Sequence changes in a nanobody against a DUF4032 domain-containing protein

The target is a DUF4032 domain-containing protein from unclassified Verrucomicrobiota, and the binder is a nanobody. Residues are numbered sequentially along each chain as shown.

Target sequence: MKRAKTAADTLSDIALRRSAVYKEFLAEREEILKHKWLESEKAGHDIGYDKALLDWIMNHRDKWRNSYRRGAPPAGR

Starting nanobody, the first parent sequence: QVQLVESGGGLVQAGGSLRLSCAASGSISGFSYMGWYRQAPGKQRELVAAITSYGTVSYADSVKGRFTLSRDNAKNTVYLQMNSLKPEDTAVYYCNVYRSSDYWGQGTQVTVSS

Structure prediction before any mutation:
Amino acid sequence: MKRAKTAADTLSDIALRRSAVYKEFLAEREEILKHKWLESEKAGHDIGYDKALLDWIMNHRDKWRNSYRRGAPPAGR
Amino acid sequence: QVQLVESGGGLVQAGGSLRLSCAASGSISGFSYMGWYRQAPGKQRELVAAITSYGTVSYADSVKGRFTLSRDNAKNTVYLQMNSLKPEDTAVYYCNVYRSSDYWGQGTQVTVSS
């Protein structure tokens, strides 16, 4: 490290990390809602958020998260 | 902040049963889901079963009909009843809670011998 970290620098790093976590949460929520819409169209009725969430976690989440995090800003995810 | 304490793992003969417990300390108000993952030697961690805050449950295909996930809201505890165990169920089982981020237990070993 070429310059010493201050308490303010450390707090700023924590805030950026929390922002990145929240941004990922929102992005994932949008993907789950899209997934729900697509699966509901296939089923011919609204399958509900809970079922879409569980199907997402089981079948899609790991791939999506890996791809998202590879493209994410370097904010210490 | 949430701490998860798993119990109930061990060594069991094929065809046998085990019941895993995961007790959450701290507030889990507003959680999205709780569940169990497992990781066998040389394999990636996989989701086994999950329950949402509204009580909807889903299972991996490999365990459907043999495992049952339930939740005791009064104790902030989830249970995984594992019946008809097979050697391929051998793994470290991890409890997971998602609220604003993932919280993980330390894992409990399940070993199924032939």

Every structure and outcome here is computed, not measured: a binding change means that a structure prediction model rated the variant's interface higher or lower than its parent's.

1. The first variant carries A50T and Y54D, both in CDR2. It is expected to reduce affinity, so the parent sequence stays as it was. In the parent, binder A50 only grazes target L54 and M58, while binder Y54 lies against target D50. The variant gives no pose reliable enough to read new contacts from. A likely reason is charge: D54 would put a second acid near the target's D50. T50 is also bulkier than alanine, and the pair can't be separated here.

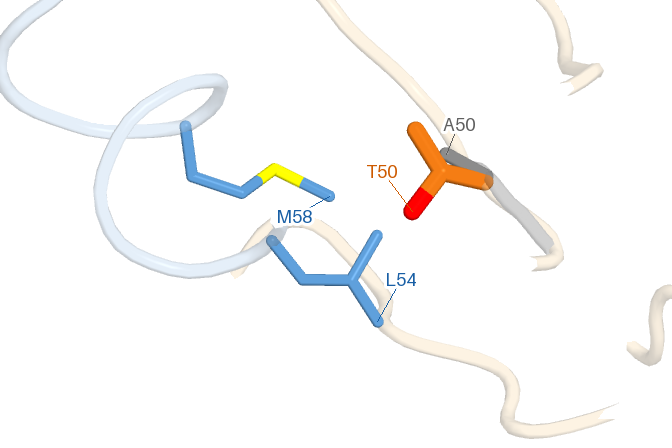
A50T with the old side chain in gray, the new one in orange and target residues L54 and M58 in blue, the variant laid onto the earlier design's pose. These views use one predicted model apiece and draw its polar contacts as dashes; the text goes by what most predictions agree on, which may be fewer bonds.

2. Y54F in CDR2 and Y98F in CDR3 come next, each removing a tyrosine hydroxyl. The prediction is essentially unchanged, and the parent sequence is kept. Binder Y54 sits against target D50 and binder Y98 against target F25, with no hydrogen bond from either side chain in the parent. That fits a neutral result, since phenylalanine keeps the aromatic ring at both positions. The variant's own pose is too uncertain to confirm that the contacts survive.

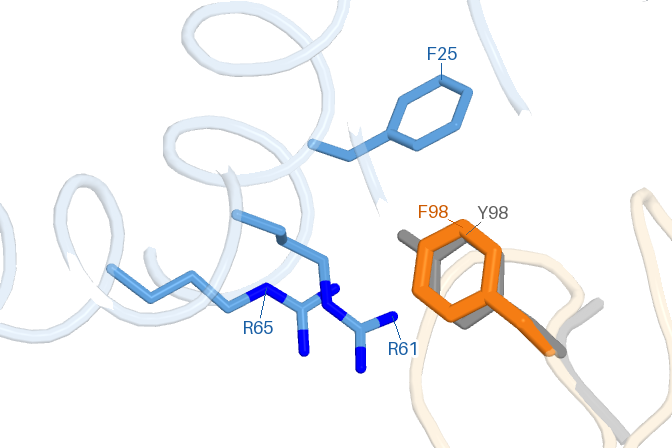
Y98F, with target residues F25, R61 and R65.

3. This variant combines S58I in CDR2 with Y98R in CDR3. A predicted loss follows, and neither change is carried forward. Binder S58 is a small residue resting on target L54 and M58, and binder Y98 covers target F25. The new interface isn't modelled with confidence, so the replacement contacts are unknown. Arginine at 98 swaps an aromatic ring for a positive charge beside F25, which probably suits that residue less well. I58 may contribute too, being much larger than serine.

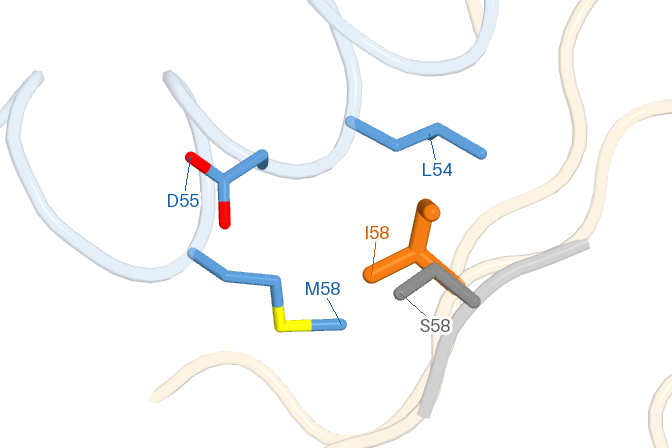
S58I, with target residues L54, D55 and M58, the variant laid onto the earlier design's pose.

4. Here the changes are Y54I in CDR2 and S100Y in CDR3. Together they are expected to enhance affinity by a large margin, and both enter the parent sequence. Binder I54 still contacts target D50, as Y54 did. Position 100 changes more: S100 only brushes target V21, whereas Y100 lies against target Y22 and F25. Binder Y98 also gains a hydrogen bond to target E28. Two other hydrogen bonds disappear, from binder Y37 to target R61 and from binder T56 to target D50. The added aromatic contact is a plausible source of the gain, though the two changes weren't tested apart.

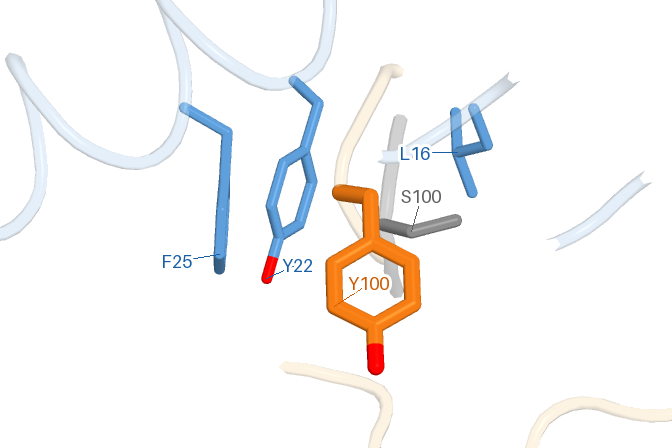
S100Y, with target residues L16, Y22 and F25, the old binder laid onto the new pose.

5. Y59F in CDR2 and Y100M in CDR3 are tried on the updated parent sequence. The pair is expected to hurt binding, and Y59 and Y100 are retained. The contacts say little about why. Binder position 59 has only a marginal contact with target M58 before and after, and M100 still reaches target Y22 and F25, just as Y100 does. Binder Y98 even picks up a contact with target R61. One possibility is that methionine, having no aromatic ring, is a poorer partner for Y22 and F25.

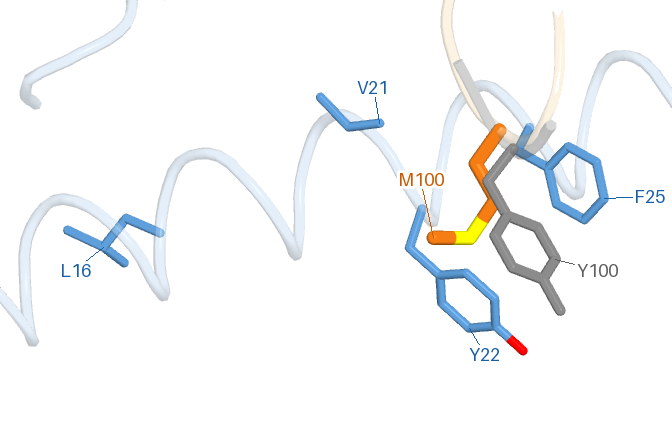
Y100M, with target residues L16, V21, Y22 and F25.

6. Y33L in CDR1 is paired with S58I in CDR2. The result is a large predicted loss, so the parent sequence doesn't change. Binder Y33 packs against target I57 and R61 and also hydrogen-bonds to R61; binder S58 rests on target L54. No dependable pose comes back for the variant. Leucine could still offer a greasy surface to I57, but its side chain can't hydrogen-bond to R61, which may be part of the cost. I58 remains an equally open suspect.

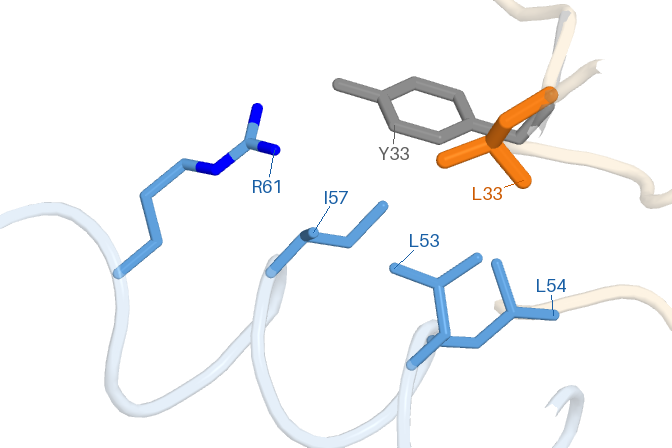
Y33L, with target residues L53, L54, I57 and R61, the variant laid onto the earlier design's pose.

7. The next pair is T52Y in CDR2 and Y100W in CDR3. It is expected to reduce affinity sharply, and the parent sequence keeps T52 and Y100. Binder T52 is compact and does two jobs: it hydrogen-bonds to target D50 and packs against D50 and L54. Binder Y100 covers target Y22 and F25. Neither replacement can be placed with confidence. Tyrosine at 52 can still form hydrogen bonds, so its extra size is the likelier problem there. Tryptophan at 100 is larger too, and its share is unresolved.

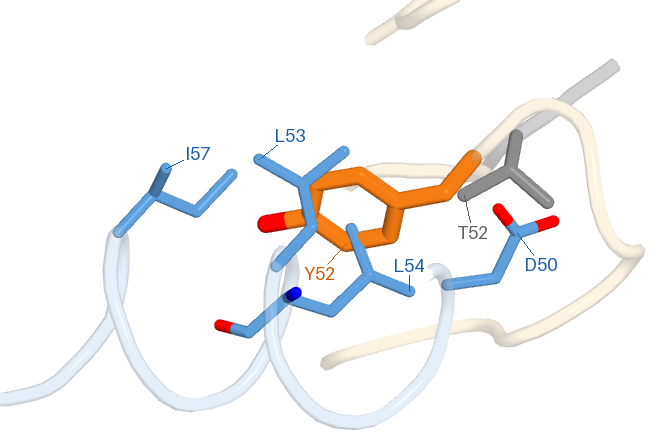
T52Y, with target residues D50, L53, L54 and I57, the variant laid onto the earlier design's pose.

8. T52H in CDR2 and Y100L in CDR3 form this variant. Again there is a large predicted loss, and neither change is kept. The parent contacts at stake are binder T52 with target D50 and L54, and binder Y100 with target Y22 and F25. The model doesn't commit to a new arrangement. Histidine is polar, as threonine is, but bulkier, while leucine lacks tyrosine's ring. Either difference could matter, and this pairing can't say which does.

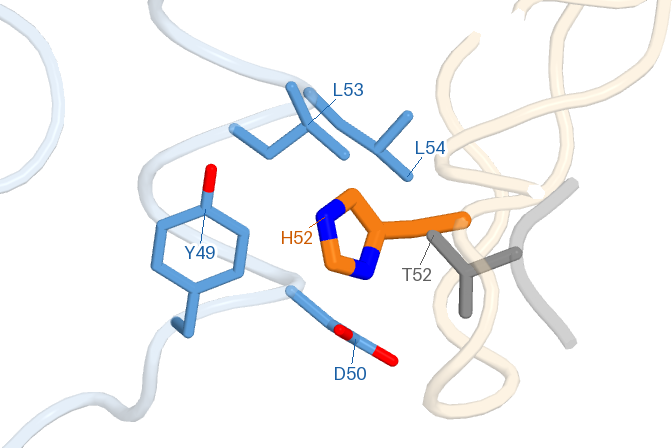
T52H, with target residues Y49, D50, L53 and L54, the variant laid onto the earlier design's pose.

9. T52I in CDR2 is combined with Y100W in CDR3. The pair is expected to hurt binding badly, leaving the parent sequence in place. Isoleucine is closer to threonine in size than tyrosine or histidine is, but it has no hydroxyl, so its side chain can't replace the hydrogen bond from binder T52 to target D50. That is a reasonable explanation, although W100 is present as well and the predicted pose is too unsure to show what either residue does.

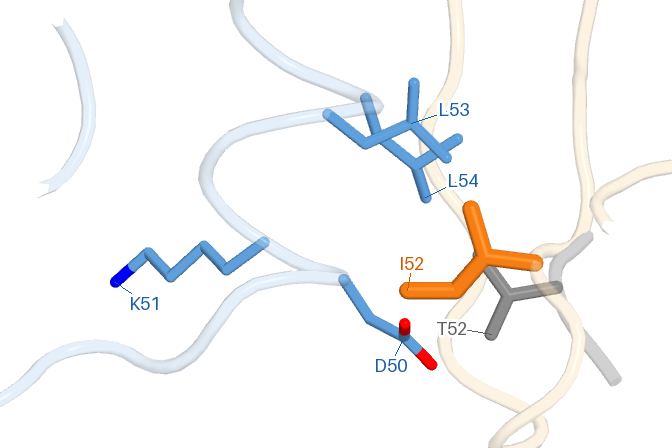
T52I, with target residues D50, K51, L53 and L54, the variant laid onto the earlier design's pose.

10. This variant has S32K in CDR1 and S58I in CDR2. Affinity is predicted to fall a long way, and both serines stay. Binder S32 makes only a light contact with target L53, and binder S58 packs on target L54. The variant's interface can't be read with any certainty. Lysine would bring a positive charge toward L53, an apolar residue with nothing to pair with it, which may be unfavorable. I58 is again a possible contributor.

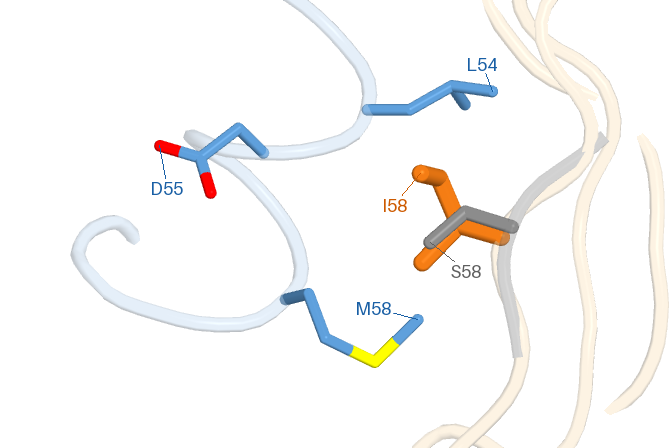
S58I, with target residues L54, D55 and M58, the variant laid onto the earlier design's pose.

11. S32Y in CDR1 goes together with Y98F in CDR3. No real difference is predicted, so the parent sequence carries on unaltered. Binder Y32 now lies against target F25, where S32 had only a slight contact with target L53, and binder Y33 adds a contact with L53. Binder F98 stays on F25 but gives up the hydrogen bond that Y98 makes to target E28. The new aromatic contact and the lost hydrogen bond may roughly cancel out.

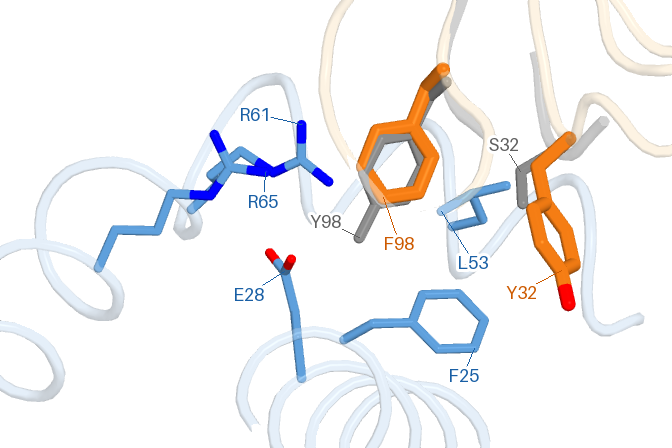
S32Y and Y98F, with target residues F25, E28, L53, R61 and R65.

12. A50L and S58H, both in CDR2, are tested next. They bring a large predicted loss, and the parent sequence holds. Binder A50 sits lightly near target L54 and I57, and binder S58 packs on L54. Both replacements are considerably larger, and the model offers no confident placement for them. Crowding around L54 is the simplest inference, since small residues occupy both positions in the parent, but the two changes can't be told apart.

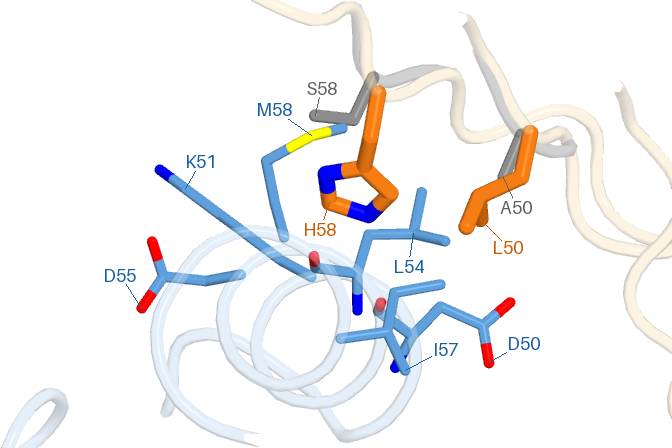
A50L and S58H, with target residues D50, K51, L54, D55, I57 and M58, the variant laid onto the earlier design's pose.

13. The changes here are Y59I in CDR2 and Y100K in CDR3. The variant is expected to reduce affinity by a wide margin and isn't adopted. Binder position 59 keeps its faint contact with target M58. At position 100, lysine still touches target F25 but loses Y22. Binder Y33 gains a contact with target L53, and binder Y37 gains a hydrogen bond to target R61, yet neither rescues the prediction. Replacing an aromatic ring with a flexible charged chain beside Y22 and F25 is the probable weakness.

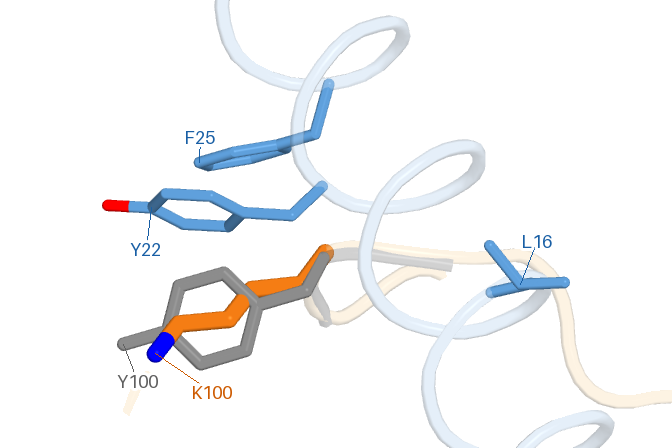
Y100K, with target residues L16, Y22 and F25.

14. I54Y in CDR2 accompanies Y98D in CDR3. A large predicted loss results, and I54 and Y98 remain. Position 54 contacts target D50 with either side chain. Position 98 is where the contacts shift: Y98 packs on target F25 and hydrogen-bonds to target E28, whereas D98 forms a salt bridge with target R61 instead. That new ionic contact evidently doesn't compensate in the model, perhaps because aspartate gives F25 no aromatic partner and adds negative charge near E28.

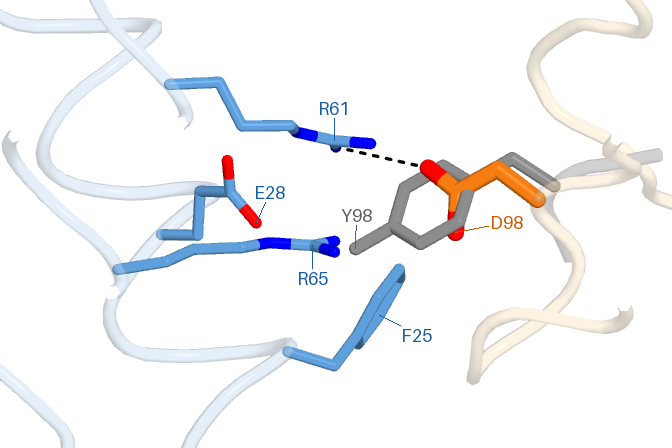
Y98D, with target residues F25, E28, R61 and R65.

15. I54M in CDR2 is joined by D102S in CDR3. The prediction drops steeply, so the parent sequence is retained. Binder I54 lies against target D50, while binder D102 forms salt bridges with target R61 and R65. Serine has no charge and can't form those bridges, which is a sensible reason for the loss. The variant's pose isn't trustworthy, however, and M54 can't be excluded as a factor.

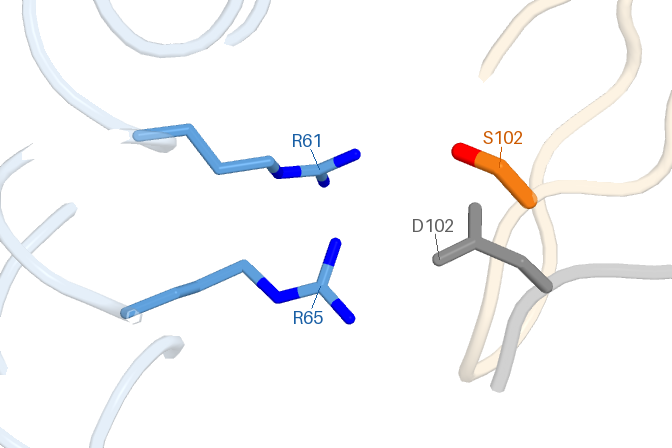
D102S, with target residues R61 and R65.

16. S32I in CDR1 and T56A in CDR2 are introduced together. This gives a predicted gain, and both changes join the parent sequence. Binder I32 now packs against target L53, which S32 only skimmed. At position 56 the contact shrinks: T56 packs on target L54, while A56 has just a slight contact with D50 and L54. The better match between an apolar side chain and L53 may account for the improvement, with T56A at least tolerated alongside it.

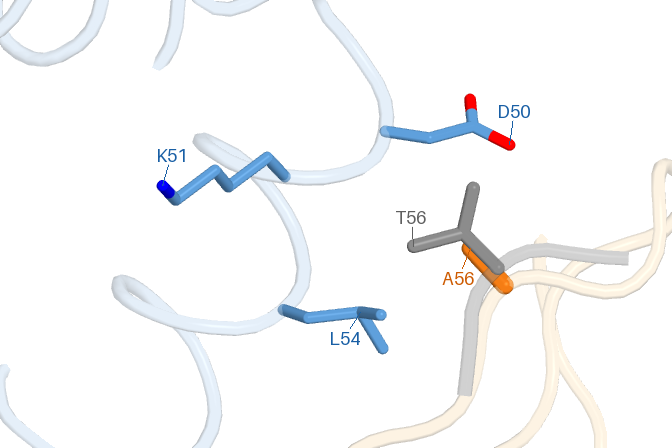
T56A, with target residues D50, K51 and L54.

17. Y33H in CDR1 and I54G in CDR2 make up this variant. It is expected to enhance affinity, and both changes are carried into the parent sequence. Binder H33 keeps the contact with target I57 and the hydrogen bond to target R61, and adds packing on target L53. Binder G54, with no side chain, is left with only a slight contact with target D50. The salt bridge from binder D102 to R61 also disappears. Histidine's ability to be both a ring and a hydrogen-bonding partner fits the result, but the contributions remain unseparated.

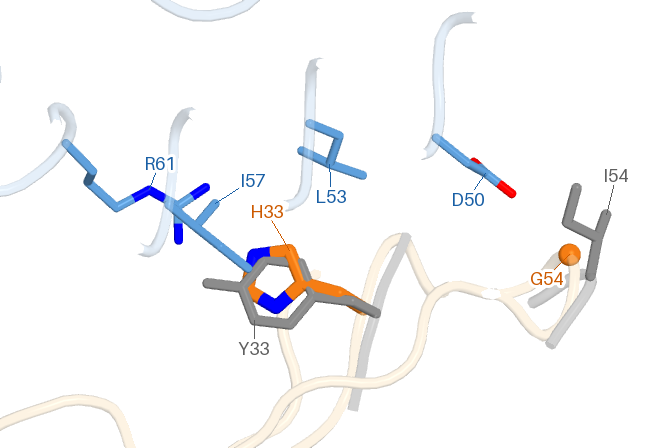
Y33H and I54G, with target residues D50, L53, I57 and R61.

The best design overall is the variant from paragraph 17, which is predicted to bind far better than the starting nanobody. It differs from the start by S32I, Y33H, Y54G, T56A and S100Y.

Final nanobody: QVQLVESGGGLVQAGGSLRLSCAASGSISGFIHMGWYRQAPGKQRELVAAITSGGAVSYADSVKGRFTLSRDNAKNTVYLQMNSLKPEDTAVYYCNVYRYSDYWGQGTQVTVSS

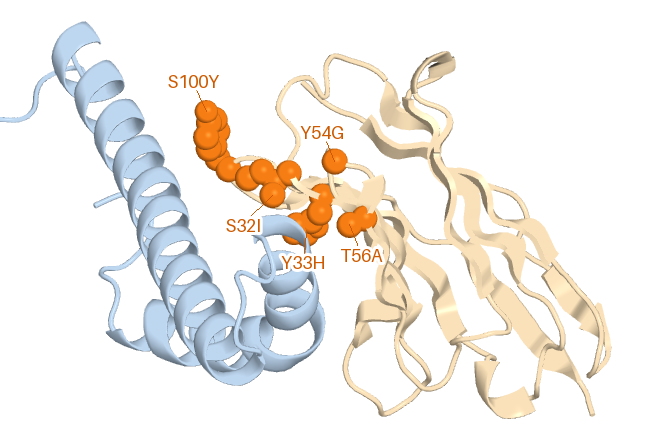
The whole final complex, with the target in pale blue, the binder in pale orange and the side chains that differ from the start as orange spheres.

What this target wants from a binder

The predictions favor aromatic side chains at binder positions 98 and 100, facing target F25 and Y22. At 98, phenylalanine does about as well as tyrosine, while variants with arginine or aspartate there lose. At 100, tyrosine is the best residue tried; methionine, lysine, leucine and tryptophan all appear in losing pairs, so their individual costs are uncertain.

In CDR1, position 32 seems to suit an apolar side chain near L53, and position 33 one that can both pack on I57 and hydrogen-bond to R61. In CDR2, keep T52, which hydrogen-bonds to D50 and packs on L54, and keep positions 50 and 58 small. Position 54 needs little: glycine is accepted, but an acid facing D50 is best avoided. Position 56 tolerates alanine.

An acid at 102 looks valuable opposite the target's arginines, and in the final design its salt bridge is with R65. Because every variant carried two changes, these are leanings rather than proven single-residue effects.